User: What chemical problem does this site on a Pseudomonas carrier domain-containing protein pose for an antibody Fv?

Target: MEAKVVGLIEEAMEADEGTLTVDQALDWDSIALVTFMAMADEHLNKTLSASRLNKCVTVRDVITLVSE

Starting Fv: VH: EVQLQQSGAELVRPGASVKLSCTASGFSIRKYAIHWVKQRPEQGLEWIGRISAERGNIRYAPKFQDKATITADTSSNTAYLQLSSLTSEDTAVYYCTRSPVKNLFLLDYWGQGTTLTVSS VL: DIQMTQTTSSLSASLGDRVTISCRASQDLLDLLNWYQQKPDGTVKLLIYYTDKLQSGVPSRFSGSGSGTDYSLTISNLEQEDIATYFCQQLVTVVLTFGGGTKVEIK

A model of the two together, with the target as the first chain:
């Protein structure tokens, strides 16, 4: 689960595979954010809130949110 | 050139079912999501749902969960909208439109619309 | 559900006028809003995406602006071909919602 979520974040940010760490600050724009939201719906069958995703600070925060 | 060609106008009786089609050319529906949108003159645009044919993911607006069935056939590059238990409230124009798989909100090309009339 | 409101359902303007169409959301859209044009024959096209980016082939007299919950579409110099209904769309939920539309007519 964690590795899959990190991979989706990397894809949404157009970052290379394996470049993000879980304690890393999440420096993404709103386009990357909603791209991730769409991929979470498609690949993880998870409906996420854009407003809650916008409050995430680190990659770990996103992993925690997906796991709820 | 990218196109979405929709099936022709339908006149159906209340209580029946109908299946509308949307055939893509210039792209593969495996690479995109196909959405269906309802438009009644007084109601504006209502999103019905979408299908991502390659992954088989289907999402419906809650209002349409028990009314609509969206399917796709990638070999014919065609998406379908089936509407059941038709009433006068289903009289509308129905559009298909596409979005990229990475941006399910960008409806960049639209079909011409199919008029459905439900009349007793 | 996100509520999208276009309070003006219809407006009339003269050729050459500046026309502004408003769209309000029930919550912050993070600058993620699209505009669609529906011609009288029913043809629908994407006009503006991500608040202010013009889709390919869209004339430069069209522009979008806004932030938070308040967005607008502007036609700087109204032309005959701009007779249409304009719809906004939010991009922050996977259940898509549109504004009610604003019909533009020429006097």
């Amino acid at each position: 689960m964690e590795a899959k979520v990190v991979g989706l974040i990397e894809e949404a940010m157009e970052a290379d595979e394996g470049t993000l760490t879980v304690d890393q600050a999440l420096d993404w724009d709103s386009i990357a954010l909603v791209t991730f939201m769409a991929m979470a719906d498609e690949h993880l069958n998870k409906t996420l809130s854009a407003s809650r995703l916008n409050k995430c600070v680190t990659v770990r925060d996103v992993i925690t949110l997906v796991s709820e | 050139e990218v196109q979405l060609q929709q099936s022709g106008a339908e006149l159906v009786r209340p209580g029946a079912s109908v299946k509308l089609s949307c055939t893509a050319s210039g792209f593969s529906i495996r690479k995109y999501a196909i959405h269906w949108v309802k438009q009644r003159p007084e109601q504006g645009l209502e999103w019905i749902g979408r299908i991502s044919a390659e992954r088989g993911n289907i999402r419906y607006a809650p209002k349409f969960q028990d009314k609509a069935t969206i399917t796709a056939d990638t070999s014919s590059n065609t998406a379908y909208l089936q509407l059941s238990s038709l009433t006068s409230e289903d009289t509308a124009v129905y559009y298909c439109t596409r979005s990229p798989v990475k941006n399910l909100f960008l409806l960049d090309y639209w079909g011409q619309g199919t008029t459905l009339t439900v009349s007793s | 559900d996100i509520q999208m409101t276009q309070t003006t359902s219809s407006l009339s303007a003269s050729l050459g006028d500046r026309v502004t169409i408003s769209c309000r959301a029930s919550q912050d859209l993070l600058d993620l809003l699209n505009w669609y044009q529906q011609k009288p024959d029913g043809t629908v096209k994407l006009l503006i995406y991500y608040t202010d980016k013009l889709q390919s082939g869209v004339p430069s007299r069209f522009s979008g602006s806004g932030s938070g919950t308040d967005y607008s579409l502007t036609i700087s110099n109204l032309e005959q071909e701009d007779i249409a209904t304009y719809f906004c769309q939010q991009l922050v939920t996977v259940v898509l919602t549109f504004g009610g539309g604003t019909k533009v007519e020429i006097k």

Reply: The mostly helical site sets a nonpolar patch (Ile31, Val34, Met37, Ala38) beside acidic Asp41 and Glu42, so a binder must cover hydrocarbon while giving carboxylates polar partners. All structures and binding outcomes here are computed, not measured. Numbering is sequential along each chain; binder residues carry VH or VL, and the rest are the target's.

User: The starting Fv is our incumbent. VH Arg59 salt-bridges Asp41, VH Phe105 packs against Val34 and Met37, and VL Leu30 contacts Ser30 and Asn54. Is a mutant with VH Arg59Val, VH Phe105Asn and VL Leu30Ser stronger or weaker?

Reply: Much weaker, by prediction, with no reliable pose. Charge and nonpolar bulk vanish together, so no single mutation can be blamed.

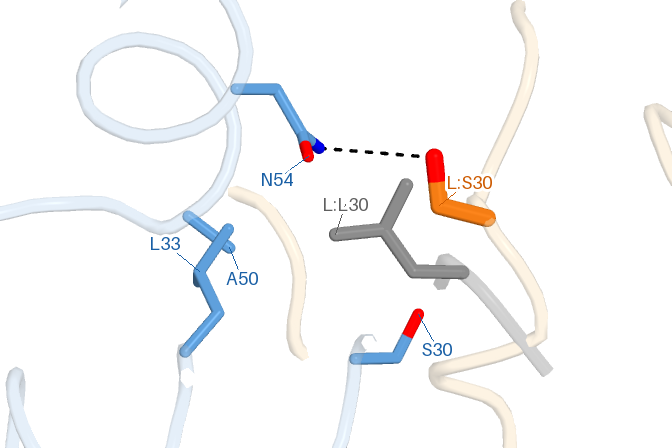
VL Leu30Ser near Ser30 and Asn54, with the old side chain gray, the new orange and target residues blue. Dashes in these pictures mark polar contacts in a single prediction; the text follows the consensus of the predictions, so the two can differ.

User: VH Lys102 pairs with Glu11, and VL Val94 rests against Asp41. Suppose we introduce VH Lys102His, VL Leu30His and VL Val94Lys. What happens?

Reply: Predicted binding falls sharply, and the placement becomes uncertain. Mostly neutral histidine may be a poor partner for Glu11.

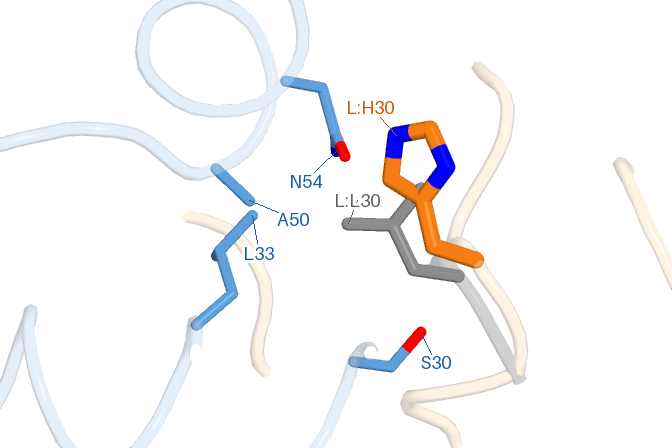
VL Leu30His near Ser30 and Asn54.

User: VH Arg50 salt-bridges Asp41 and Glu42, while VL Tyr50 covers Ile31. Should we expect improvement from VH Arg50Tyr, VH Arg59Lys and VL Tyr50Trp?

Reply: No, expect a steep decline, without a dependable pose. Lost charge or added bulk could be responsible.

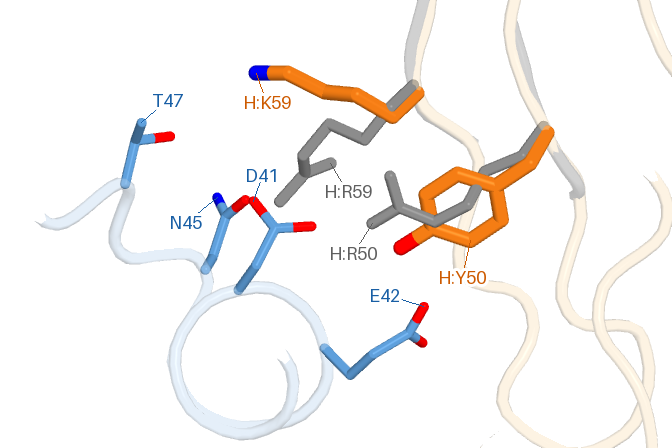
VH Arg59Lys and VH Arg50Tyr near Asp41 and Glu42, laid onto the incumbent's pose.

User: VH Asn57 hydrogen-bonds to Glu42. Would VH Asn57Tyr, VH Phe105Pro and VL Leu30Phe change binding?

Reply: Yes, it is predicted to be far weaker, with no settled docking. Reshaping three contact residues at once may spoil the fit.

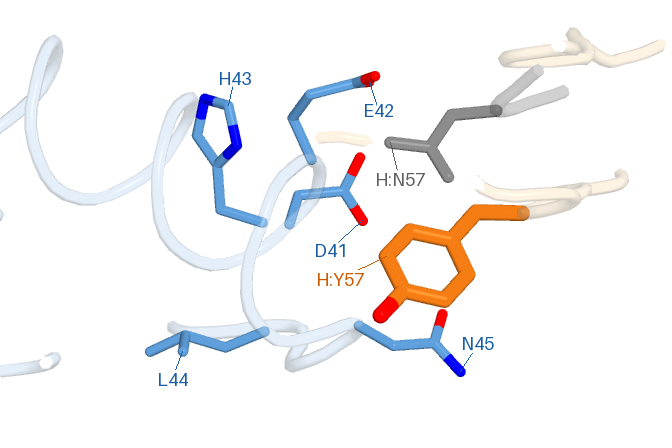
VH Asn57Tyr near Asp41, Glu42 and His43.

User: VL Val92 packs against Ala50. Is VL Val92Trp stronger or weaker?

Reply: Weaker, as modelled. Tryptophan touches Ala50 and also Ser51, but VH Arg55 loses its hydrogen bond to His43. The large ring may nudge the whole interface.

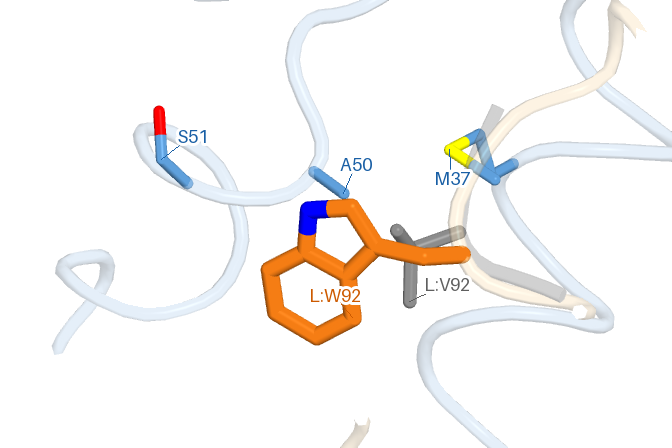
VL Val92Trp near Ala50 and Ser51.

User: Suppose VL Tyr50Arg alone replaces the ring on Ile31. What follows?

Reply: Binding would probably weaken, and no trustworthy pose emerges. Isoleucine offers a charge nothing to pair with, which suggests this spot prefers a nonpolar surface.

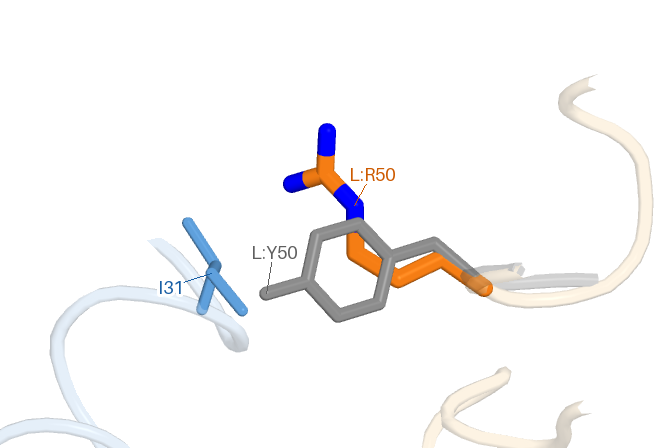
VL Tyr50Arg beside Ile31.

User: Should we expect a gain from VL Val94Lys alone, given valine's contact with Asp41?

Reply: No, expect a decline. Lysine lies against Thr47 without pairing with Asp41, and VH contacts around Glu42 rearrange. Its charge may be poorly accommodated, despite the nearby acid.

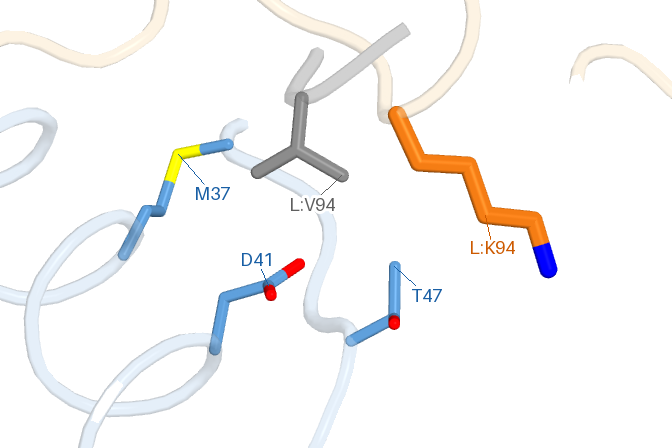
VL Val94Lys near Asp41 and Thr47.

User: Would VH Asn57Pro, VH Arg59Val and VL Tyr50Asp, at the contacts with Glu42, Asp41 and Ile31, bind differently?

Reply: Yes, far more weakly in the prediction, with no credible pose. Plausibly, the acids lose their partners while Ile31 faces an unsuitable charge.

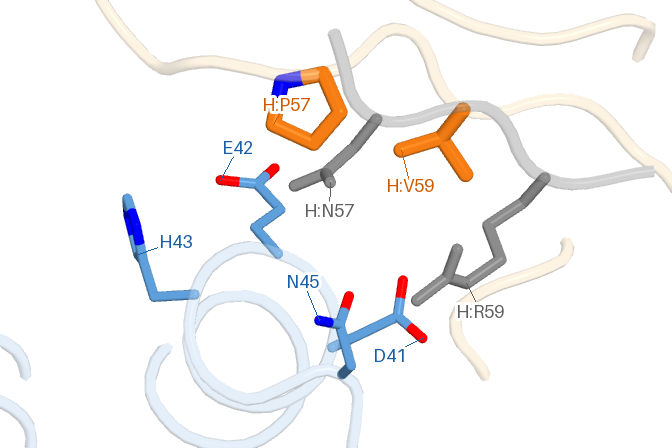
VH Arg59Val and VH Asn57Pro near Asp41 and Glu42.

User: VH Leu104 packs against Ala38 and Glu42. Is a mutant with VH Asn57Gly, VH Arg59Lys and VH Leu104Met stronger or weaker?

Reply: Neither, it is predicted to be about on par. Glycine and methionine only graze the target, but lysine keeps the Asp41 salt bridge. VH Lys102 gains contacts with Glu14 and Thr35, perhaps offsetting losses such as the link from VH Arg50 to Asp41.

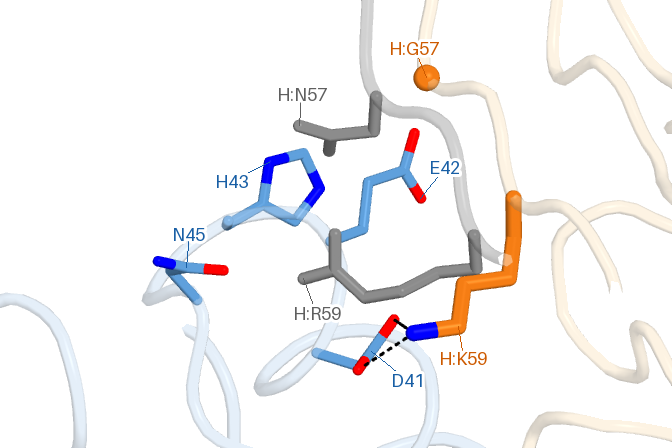
VH Arg59Lys and VH Asn57Gly near Asp41 and Glu42.

User: VL Leu32 sits against Ser30 and Val34. Suppose we introduce VH Arg59Glu, VL Leu32Glu and VL Val94Leu. What happens?

Reply: Binding would probably weaken greatly, and the pose is unresolved. One new carboxylate would face Asp41 and the other a nonpolar patch, both likely unfavorable.

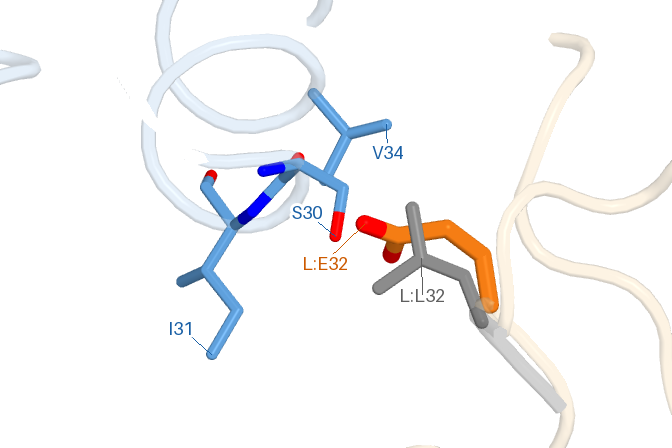
VL Leu32Glu near Ser30, Ile31 and Val34, laid onto the incumbent's pose.

User: Should we expect VH Leu104Gln, over Ala38 and Glu42, to improve things?

Reply: No, expect no meaningful change. Glutamine still packs against Ala38, though not Glu42, so leucine's greasy side chain seems dispensable.

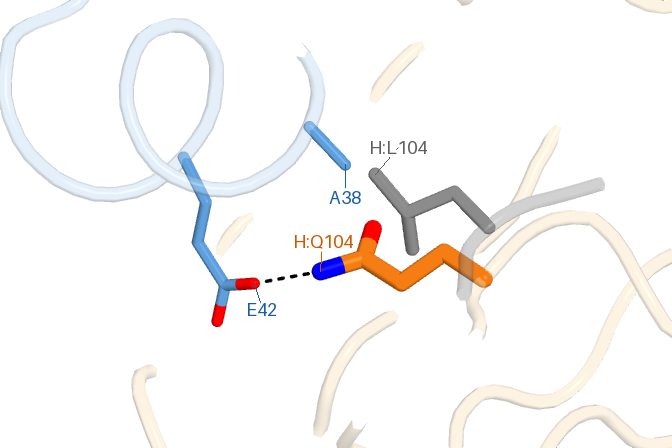
VH Leu104Gln near Ala38 and Glu42.

User: VL Leu30 touches Asn54 and makes a backbone hydrogen bond to Ser30. Would VL Leu30Val make a difference?

Reply: Yes, predicted binding is weaker. Valine retains both contacts, so they don't explain the decline.

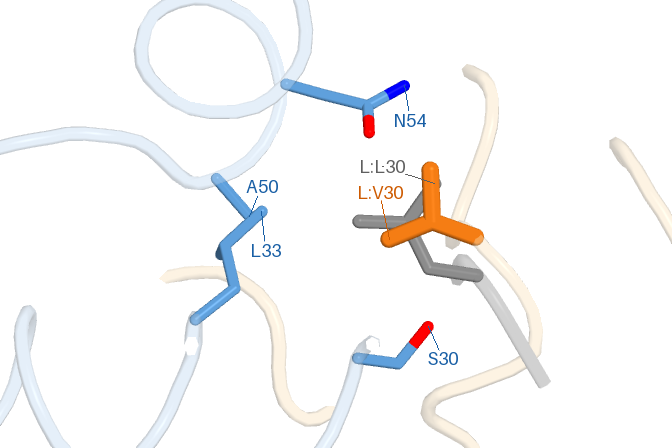
VL Leu30Val near Ser30 and Asn54.

User: VH Arg55 hydrogen-bonds to His43 and packs against it. Is a mutant with VH Arg55Ser, VL Tyr50Leu and VL Val94Phe stronger or weaker?

Reply: Neither, the prediction is about level. Serine hydrogen-bonds to Glu42, leucine still covers Ile31, and phenylalanine meets Thr47. Ile31 apparently accepts a nonaromatic partner, at least in this combination. Contacts around Glu42 shift much as with VL Val94Lys, so that shift alone probably doesn't explain the earlier decline.

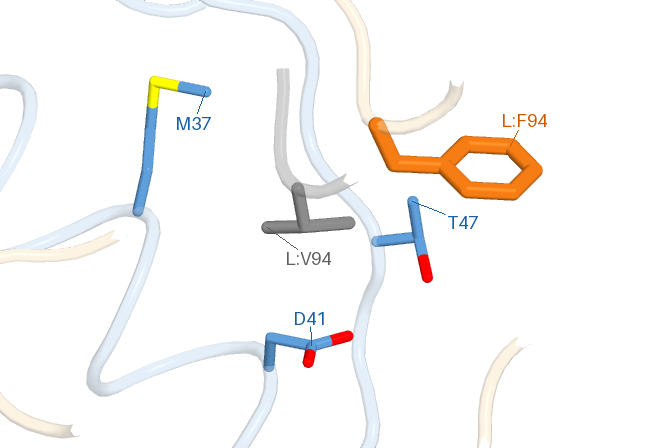
VL Val94Phe near Asp41 and Thr47.

User: Suppose VL Leu32Trp enlarges the side chain against Ser30 and Val34. What happens?

Reply: Binding would probably drop steeply, with no convincing pose. The space seems too tight for tryptophan.

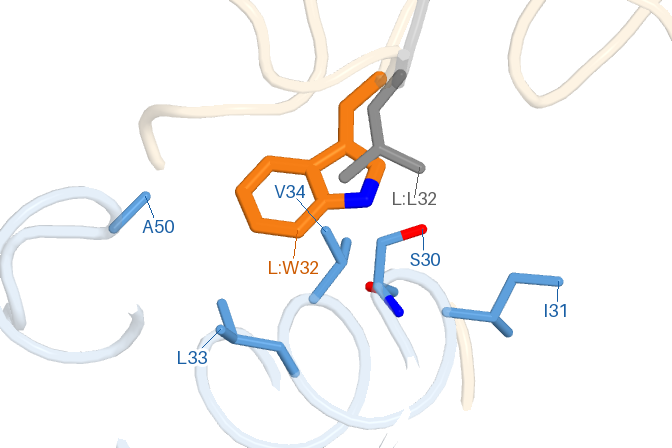
VL Leu32Trp near Ser30, Ile31 and Val34.

User: Should we expect improvement from VH Arg50Asp, VH Arg59Lys and VL Tyr50Trp, facing the acidic pair and Ile31?

Reply: No, expect a large decline and an uncertain placement. Aspartate could repel the acids, but the earlier mutant with tyrosine there fares similarly, so the missing arginine or shared tryptophan may matter.

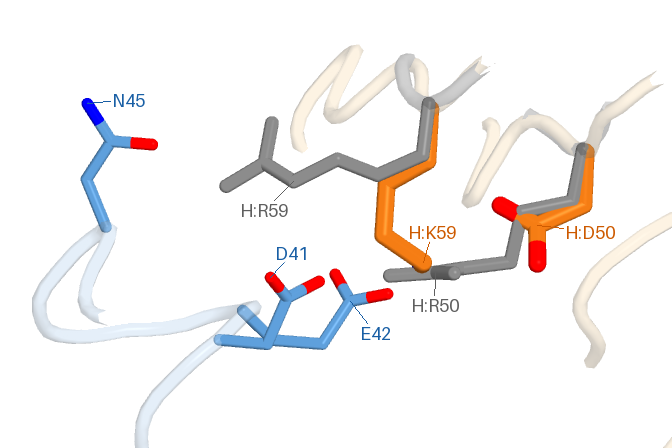
VH Arg59Lys and VH Arg50Asp near Asp41 and Glu42, laid onto the incumbent's pose.

User: VL Thr93 only brushes Met37. Would VH Arg50Lys, VH Leu104Pro and VL Thr93Asn, replacing it along with the contacts to the acids and Ala38, change binding?

Reply: Yes, predicted binding is stronger, and this mutant becomes the incumbent. Lysine makes no lasting target contact, proline packs against Val34, Thr35 and Ala38, and asparagine stays marginal. VH Lys102 gains a backbone hydrogen bond to Thr35. Proline may brace CDR-H3 against the helix, though no mutation is isolated. The salt bridges of VH Arg50 appear expendable here.

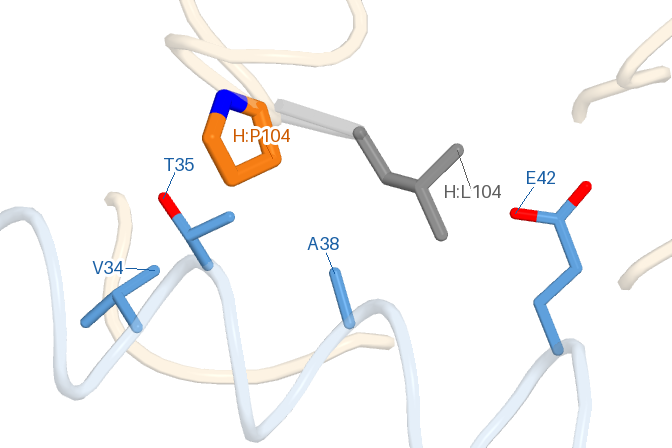
VH Leu104Pro near Val34, Thr35 and Ala38.

User: VL Leu91 only grazes Val34. Is VL Leu91Asn stronger or weaker than this new incumbent?

Reply: Stronger, by prediction, so it is kept. Asparagine scarcely reaches Val34 and Met37, but CDR-H3 shifts: VH Val101 packs against Glu42, and VH Lys102 packs against and salt-bridges Glu11. Meanwhile VH Lys102 releases Thr35, and VH Pro104 leaves Val34 and Thr35. The benefit is probably indirect, through loop positioning.

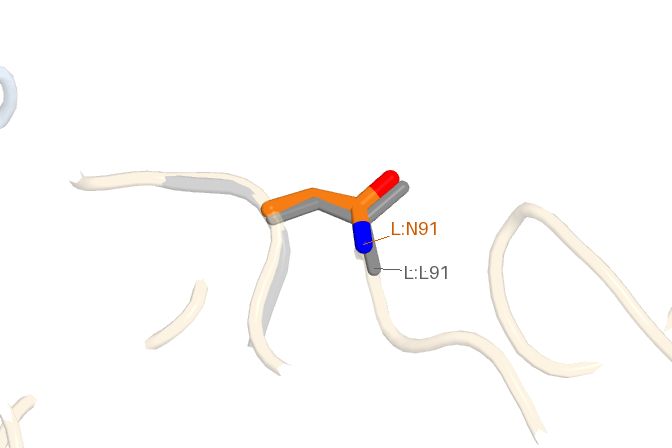
VL Leu91Asn, with no target residue close enough to draw.

User: Which design is best overall?

Reply: This last one, carrying VH Arg50Lys, VH Leu104Pro, VL Leu91Asn and VL Thr93Asn. It is predicted to bind far better than the start, with moderate confidence in its interface.

Final Fv: VH: EVQLQQSGAELVRPGASVKLSCTASGFSIRKYAIHWVKQRPEQGLEWIGKISAERGNIRYAPKFQDKATITADTSSNTAYLQLSSLTSEDTAVYYCTRSPVKNPFLLDYWGQGTTLTVSS VL: DIQMTQTTSSLSASLGDRVTISCRASQDLLDLLNWYQQKPDGTVKLLIYYTDKLQSGVPSRFSGSGSGTDYSLTISNLEQEDIATYFCQQNVNVVLTFGGGTKVEIK

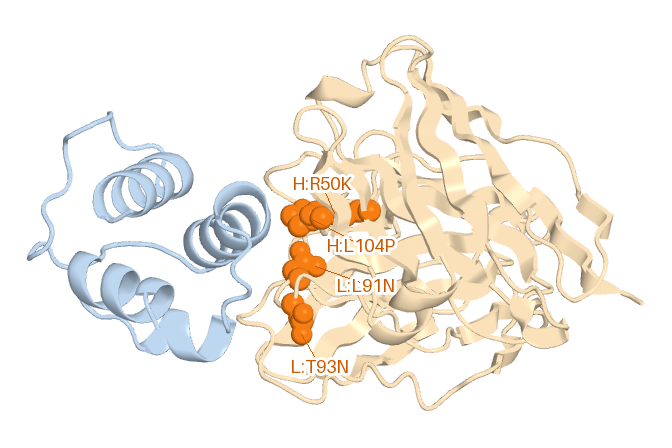
The final complex, with target pale blue, binder pale orange and side chains that differ from the start as orange spheres.

User: What does this target want from a binder?

Reply: The predictions favor polar partners for its acids: a positive charge at VH 59 for Asp41, VH Lys102 for Glu11, and hydrogen-bonding groups such as VH Ser52 and VH Asn57 for Glu42. These assignments rest on contacts and combined mutants.

Across the nonpolar patch, they favor well-fitted side chains: leucine at VL 30 and VL 32, tyrosine or perhaps leucine at VL 50, and valine at VL 92 and VL 94. The best design also has VH Phe105 on Met37, VH Pro104 on Ala38 and VL Asn91 just behind the interface.

They disfavor tryptophan at VL 32 or VL 92, valine at VL 30, arginine at VL 50, lysine at VL 94 and, less certainly, new acids facing Asp41 and Glu42.